Substitutions in a minibinder against a DUF1579 protein

The target is a DUF1579 domain-containing protein from Myxococcota, possibly a single domain of it.

Target sequence: MARLIDIASAPTTPFEPTNHHTRLVALAGLWEGQTTTWLDPNAPAEESRIEMRVESVLGGRFLRIQYASVIIGKPHAGEMLVAYEKDEQRYSLAWIDSFHTGSALMLSTGTRAPSVDGAISVLGSYAAGDQRWGWRTVIHPHPERLVIEAVNIAPDGTEYPALKTQLARV

Starting binder sequence: GPLTIKEMLDKGLSPKELVKAIKDNNMGVESLKSLKTAEDFVALIRALVEEFKDDIDKLKEFMKKQFGLPTGSPTMNALIDYLMNE

This is the structural model for those sequences.
Amino acid sequence: MARLIDIASAPTTPFEPTNHHTRLVALAGLWEGQTTTWLDPNAPAEESRIEMRVESVLGGRFLRIQYASVIIGKPHAGEMLVAYEKDEQRYSLAWIDSFHTGSALMLSTGTRAPSVDGAISVLGSYAAGDQRWGWRTVIHPHPERLVIEAVNIAPDGTEYPALKTQLARV
Amino acid sequence: GPLTIKEMLDKGLSPKELVKAIKDNNMGVESLKSLKTAEDFVALIRALVEEFKDDIDKLKEFMKKQFGLPTGSPTMNALIDYLMNE
């Protein structure tokens, strides 16, 4: 029914995009590829197929990413909402994932990024008992190939690969 | 010769028998080499979760002491949570 709310097309007040918002909009579309998952540095990596839908939403203010895959032989899905915060001149990313975040929402933020050059890098964290681990997500935007990587960061700063997703347009 | 972890899993050792054999043979991180796929690794972690499910702190201590596995990483915690809720 035409009355269902679709934030990709819902009317909003005008938004004046930056080059960063335009860079994100350029990623819109359907993507497919492979995810490499490292459950532990001493374990063989798992490879799985992934499908991803990327949409510009709310007049180009945000990028919504939805994906479905398989992990450890079980259905796996998640969603990311990516922002460039104009006043703060930084990227941020909200993440939900049926395996990695469980019932939590992870908010990750980047450092100041006034230029559109290079990768999008954002840092979040998880509580793990009485310690906090970091989680870095890096998006390498390209109109024809999209790469998303993530690492676990121990409290002492040691980085452990967690994910690498490599995508081509459908 | 001593069985690998993969061979013990294939023979159907119970979680209790598996943990005992790992301790008795002082099997460390090098013993994980017998696990050729992520599925094999998950099978080991599943058996450990089953044996230690009443005491998660003992599970984490065993994994760290025996294999040097990074206890507390978000990815390992996610795996343990998935397996505990099967």

All structures and effects on binding described here are computer predictions, not measurements.

What does p.Ala38Val do to the binder, whose helical Ala38 rests against target Glu46? The mutant ranks about level with the starting design, which remains the working design. Valine keeps the Glu46 contact and reaches target Leu39, while binder Leu32 meets target Asn42. There seems to be room for a slightly larger side chain, but no reward.

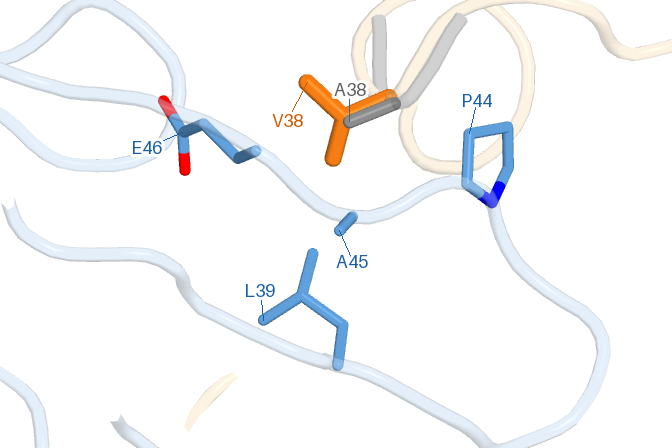
Binder p.Ala38Val near target Leu39 and Glu46, with the old side chain gray, the new one orange and target residues blue. Throughout, dashed lines are the polar contacts of just the one model drawn; the text counts only contacts that most of the models share.

How does the pair p.Lys36Arg and p.Tyr82Pro fare? Binder Lys36 only grazes target Pro44, whereas Tyr82 lies against target Ile72, Lys74 and Phe99. The mutant ranks far lower, with no reliable bound arrangement. Proline removes an aromatic ring and a helical backbone hydrogen bond, making it the likelier cause, though the substitutions are not tested separately.

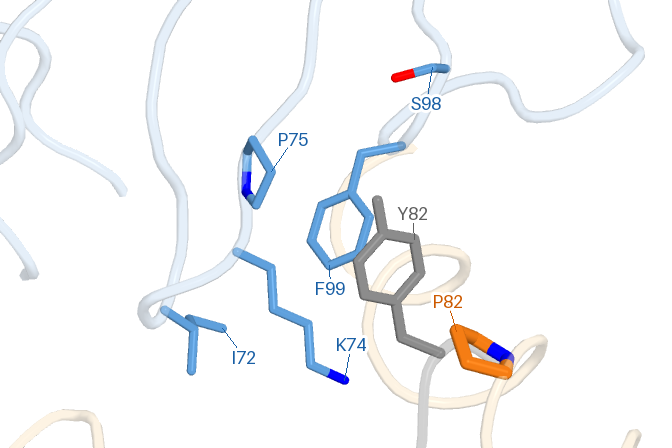
Binder p.Tyr82Pro near target Ile72, Lys74 and Phe99.

What follows from p.Thr75Glu, where the binder's threonine touches target Leu39 and hydrogen-bonds to target Asn152? This substitution is predicted to destabilize the complex severely, leaving the binder's position uncertain. The surroundings are rich in nonpolar and aromatic side chains, so the cost probably comes from burying a negative charge.

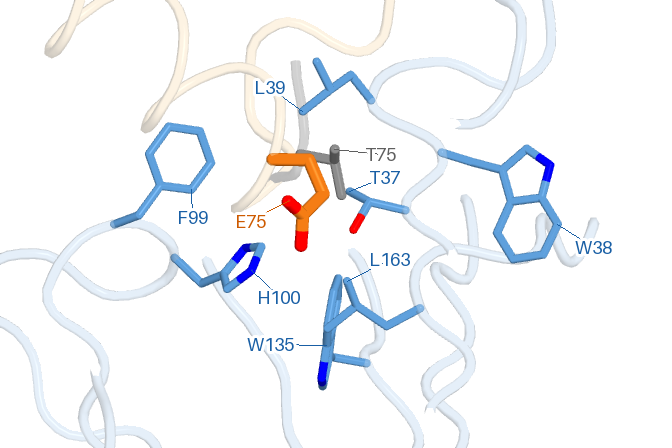
Binder p.Thr75Glu among target Leu39, Phe99, His100 and Trp135.

What about p.Ala38Arg, at the binder alanine beside target Glu46? The mutant scores far below the working design and cannot be placed with confidence. Arginine might have paired with the glutamate, but a site that accepts alanine and valine may lack space for so long a side chain.

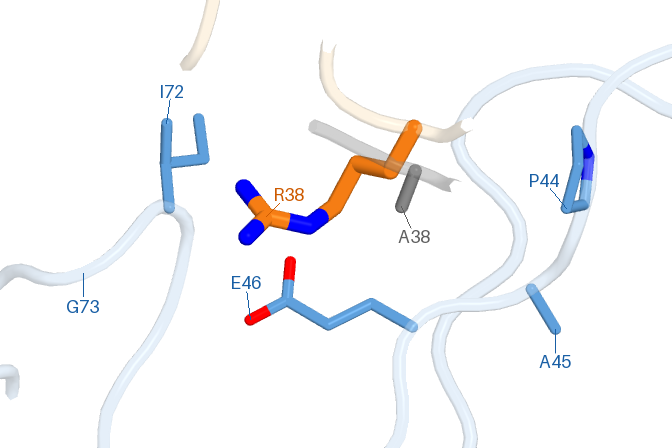
Binder p.Ala38Arg near target Pro44, Glu46 and Ile72.

How does the binder respond to p.Phe41Met, replacing a ring that lies on target Leu39, Asp40 and Ala43? The modelled interface deteriorates sharply, and no dependable binding mode emerges. Methionine is also hydrophobic, but its flexible chain probably cannot cover this target loop as a broad, rigid ring does.

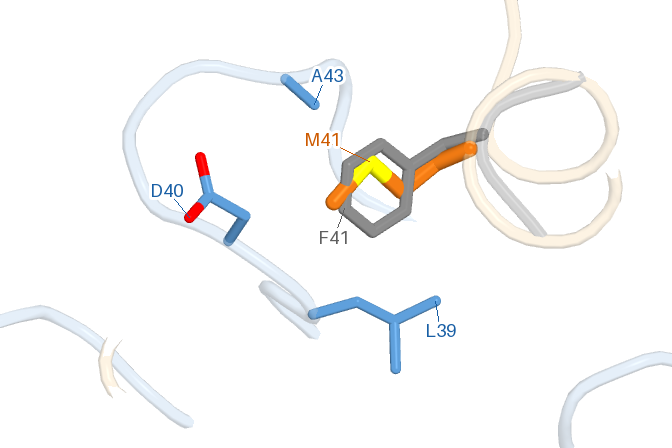
Binder p.Phe41Met beside target Leu39, Asp40 and Ala43.

What happens with p.Glu86Met, at the terminal binder residue that forms a salt bridge with target Lys74? The mutant ranks lower. Methionine only brushes the lysine, and binder Pro74 loses contact with target Asn152. Losing the side-chain charge pairing is a plausible explanation.

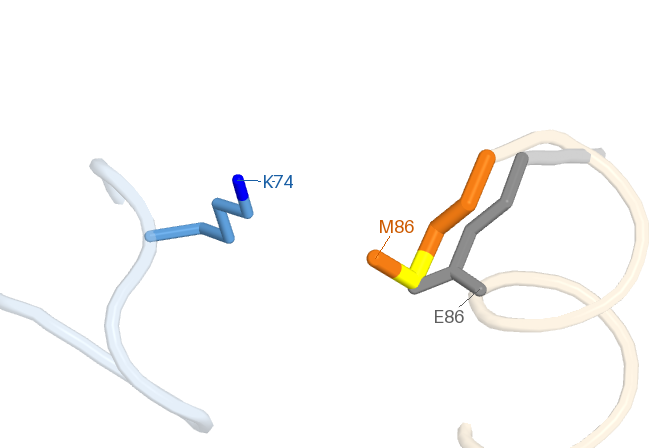
Binder p.Glu86Met beside target Lys74.

Where do p.Lys36Ala and p.Ser73Asp together leave the binder? Its Lys36 has just a glancing contact with target Pro44, and its Ser73 sits against target Trp133. The mutant falls far below the working design, with no trustworthy placement. A new charge beside the tryptophan could be costly, but the pair does not reveal which substitution is responsible.

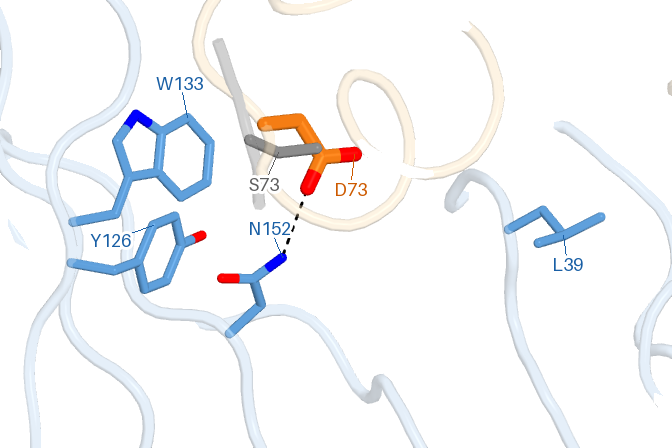
Binder p.Ser73Asp near target Leu39, Tyr126, Trp133 and Asn152.

What comes of p.Thr71Asn, at a binder loop residue with no consistent target contact? The mutant ranks higher and becomes the working design. Asparagine only skims target Gln131. Binder Pro74 gains target Ala128 but loses Asn152, and binder Gly72 gives up its backbone hydrogen bond to target Trp133. These contacts do not clearly explain the gain, though asparagine may favor a different loop shape.

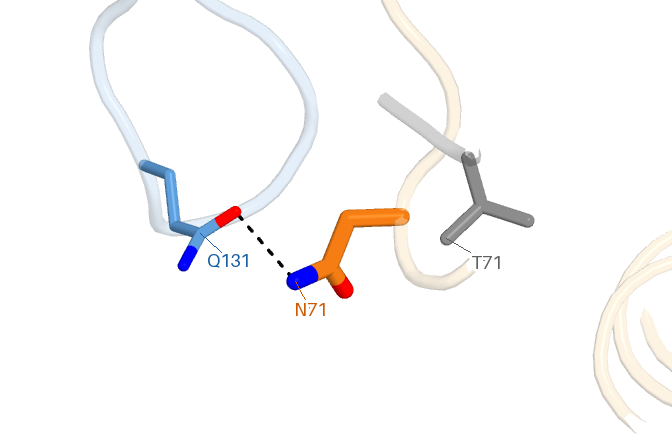
Binder p.Thr71Asn near target Gln131.

On this background, what does p.Glu86Ala do, given that the binder's glutamate both leans on target Lys74 and pairs with its charge? The result scores below the working design. Alanine hardly reaches the lysine. Since a long and a short neutral replacement both lose ground, the negative charge is probably what matters.

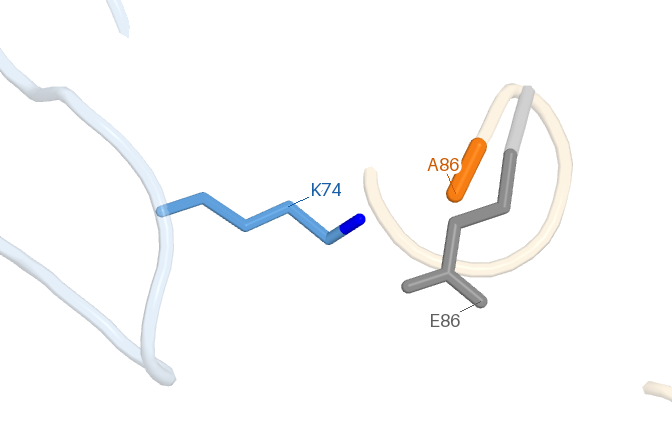
Binder p.Glu86Ala beside target Lys74.

What is the effect of p.Pro74Leu, where the binder's proline begins a helix and touches target Tyr126, Ala128 and Trp133? The substitution is predicted to stabilize the complex and is carried forward. Leucine nestles among target Trp95, His100, Tyr126 and Trp135, and its backbone hydrogen-bonds to Tyr126 and Asn152. A projecting hydrophobic side chain probably fills this aromatic pocket better, and leaving proline behind frees a backbone NH.

The neighbors also adjust. Binder Gly72 gains a backbone hydrogen bond to target Tyr126, and binder Ser73 leaves target Trp133 to bond with the backbone of Leu39. Binder Thr75 loses its bond to target Asn152.

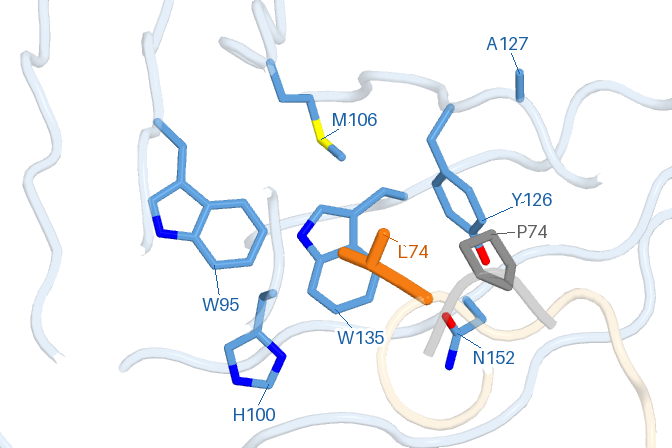
Binder p.Pro74Leu among target Trp95, His100, Tyr126, Trp135 and Asn152.

How do p.Thr75Gln and p.Asn77Ile perform together? Binder Thr75 now touches target Leu39 and His100, while binder Asn77 scarcely meets target Ala128. The modelled interface improves, and both substitutions enter the working design.

Glutamine keeps the threonine's contacts, reaches target Trp135 and Ala162, and hydrogen-bonds to Asn152 and the Ala162 backbone. Isoleucine settles against target Tyr126 and Ala128. Meanwhile binder Leu79 loses target Leu39, and binder Tyr82 loses target Phe99. Uncharged hydrogen bonding and added hydrophobic cover could each help, so neither substitution can take sole credit.

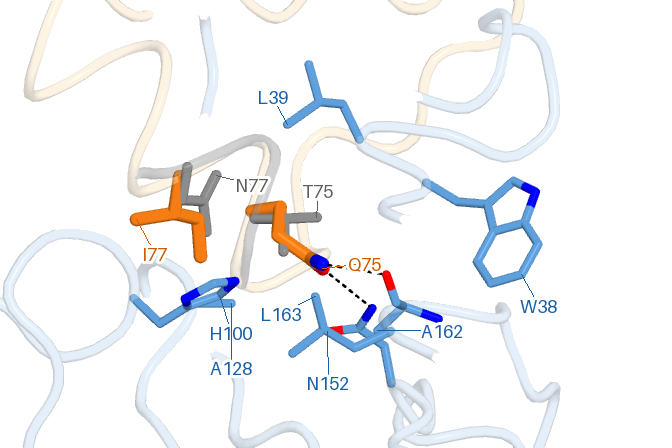
Binder p.Thr75Gln and p.Asn77Ile near target Leu39, His100, Ala128, Asn152 and Ala162.

What does p.Lys36Leu change, with the binder's lysine at the fringe of target Pro44? The ranking hardly moves, and the working design stays. Leucine makes the same faint contact. This position appears to matter little, which points, without proof, toward the partner substitutions in the earlier Lys36 pairs.

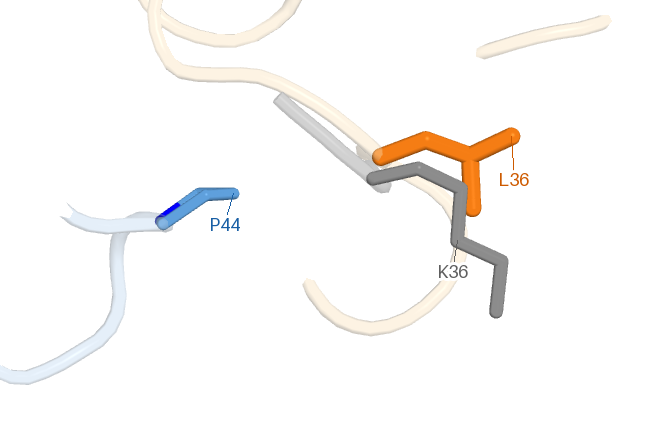
Binder p.Lys36Leu near target Pro44.

How is p.Leu79Ile received, where the binder's leucine rests on target Ile72? The mutant ranks lower, even though isoleucine retains Ile72 and adds target Phe99. The contacts do not account for this, although branching next to the backbone may suit the helix less well.

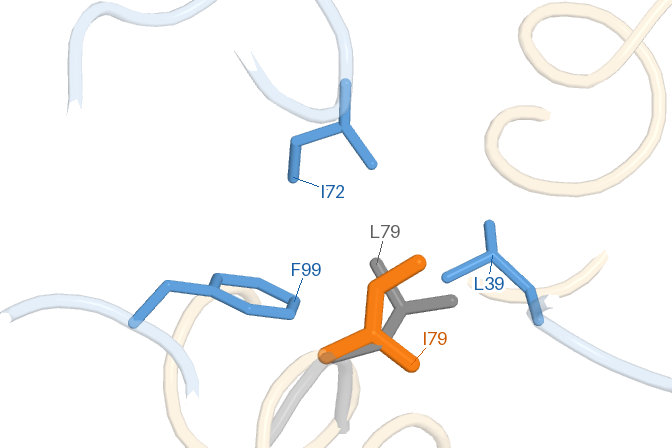
Binder p.Leu79Ile near target Leu39, Ile72 and Phe99.

And the same exchange in p.Leu74Ile, where the binder's leucine sits among target Trp95, His100, Tyr126 and Trp135? The mutant scores about even with the working design, so leucine stays. Isoleucine loses Trp95 but preserves the other contacts and the backbone bonds to target Tyr126 and Asn152. The pocket seems to accept either shape of hydrophobic side chain.

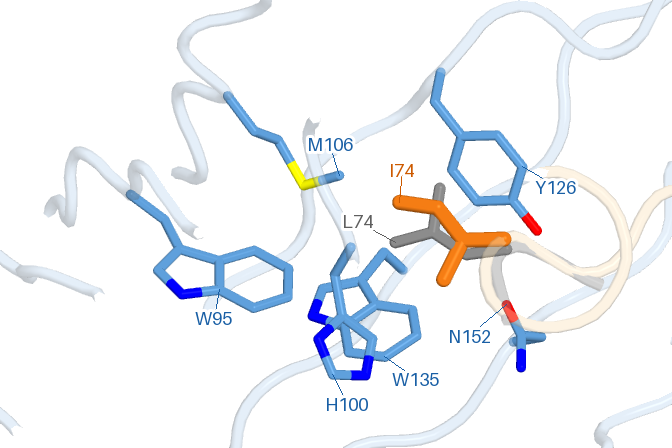
Binder p.Leu74Ile among target Trp95, His100, Tyr126, Trp135 and Asn152.

What does p.Leu69Trp bring to a binder loop position that touches target Asp40? The predicted stability of the complex is essentially unchanged, and the substitution is not kept. Tryptophan holds the contact and adds a hydrogen bond to Asp40. That bond may merely replace one the aspartate could make with water.

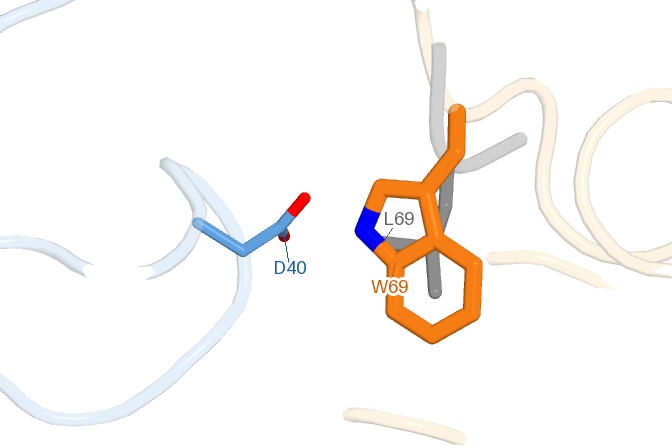
Binder p.Leu69Trp beside target Asp40.

What happens under p.Phe41Leu, with the binder's ring still spanning target Leu39, Asp40 and Ala43? The modelled interface deteriorates. Leucine keeps Leu39 and Ala43 but loses Asp40, and binder Ser73 slips away from target Asn152. Together with the methionine result, this suggests that the ring's breadth supplies something hydrophobicity alone does not.

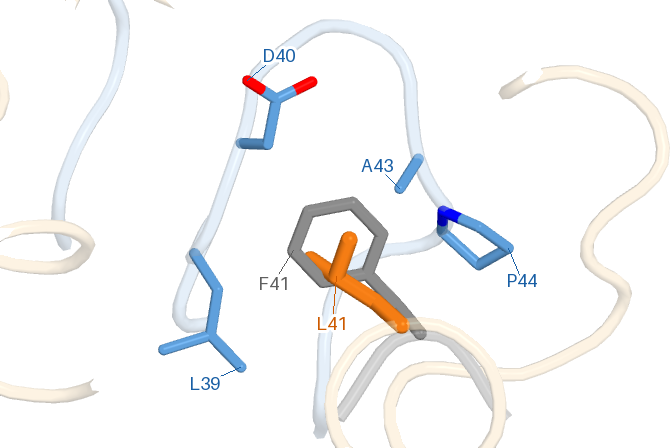
Binder p.Phe41Leu beside target Leu39, Asp40 and Ala43.

How does p.Gln75Ser compare, given that the binder's glutamine touches target Leu39, His100, Trp135 and Ala162 and bonds to Asn152 and the Ala162 backbone? The two rank about equally, and glutamine is retained. Serine keeps Leu39 and hydrogen-bonds to His100. Binder Met76 gains a backbone bond with target Leu39 and binder Ala78 meets target His100, while binder Phe41 loses Leu39 and binder Ser73 loses Asn152. Either the new contacts compensate, or Ile77 supplies much of the earlier paired gain.

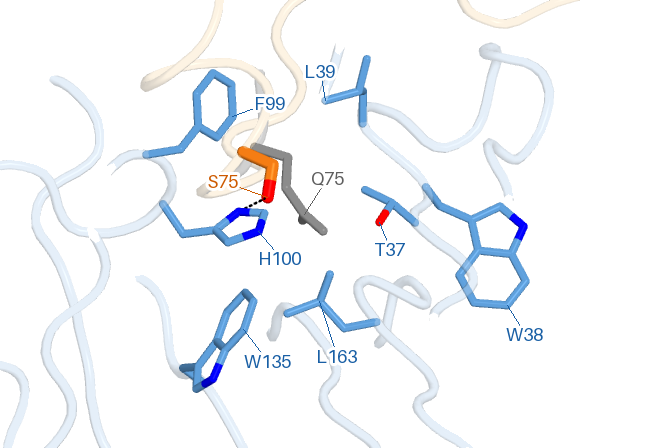
Binder p.Gln75Ser near target Leu39, His100 and Trp135.

What results from p.Met76Ile, where the binder's methionine lies over target Leu39 and Asp40? The mutant scores neither clearly above nor below the working design and is set aside. Isoleucine only grazes Leu39, while binder Leu35 picks up target Pro44. The methionine's contacts appear to be modest or replaceable.

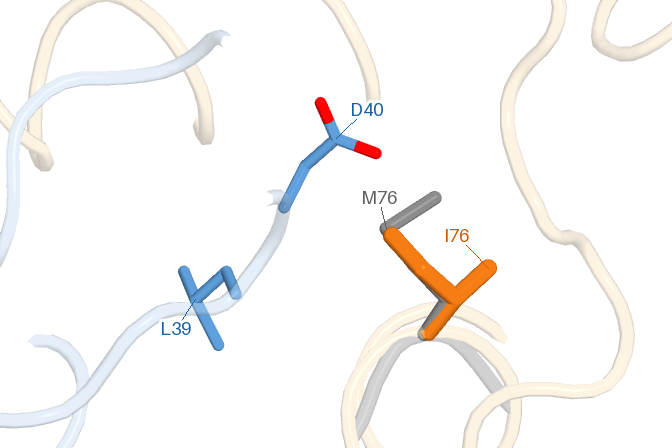
Binder p.Met76Ile near target Leu39 and Asp40.

The best design overall carries p.Thr71Asn, p.Pro74Leu, p.Thr75Gln and p.Asn77Ile. It ranks far higher than the starting binder, and its interface is predicted with confidence.

Final binder sequence: GPLTIKEMLDKGLSPKELVKAIKDNNMGVESLKSLKTAEDFVALIRALVEEFKDDIDKLKEFMKKQFGLPNGSLQMIALIDYLMNE

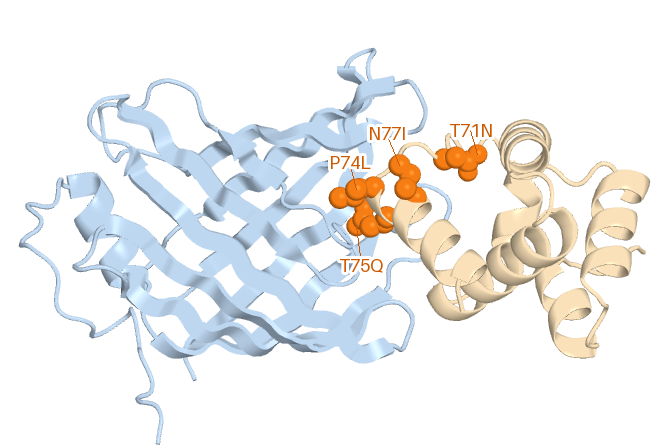
The whole final complex, with the target pale blue, the binder pale orange and side chains that differ from the start as orange spheres.

So what does this target want from a binder? The predictions favor leucine or isoleucine at binder position 74, in the aromatic pocket around target His100, Tyr126 and Trp135, with a backbone able to bond to Tyr126 and Asn152. They favor an uncharged polar residue at binder position 75, either glutamine or serine, accompanied by Ile77 against target Tyr126 and Ala128. Asparagine is preferred to threonine at binder position 71, for reasons that remain unclear.

Elsewhere, the predictions favor keeping the binder's Phe41 ring over target Leu39, Asp40 and Ala43, a small residue at position 38, and Leu79 against target Ile72. Binder Glu86 is preferred to neutral replacements where tested, although its salt bridge to target Lys74 is not among the final model's main contacts. Binder positions 36, 69 and 76 tolerate the single substitutions tried without benefiting.

The binder changes to avoid, by these predictions, are glutamate at 75, arginine at 38, methionine or leucine at 41, and isoleucine at 79. Aspartate at 73 and proline in place of Tyr82, which lies on target Ile72 and Lys74, are also suspect, though each is seen only in a pair.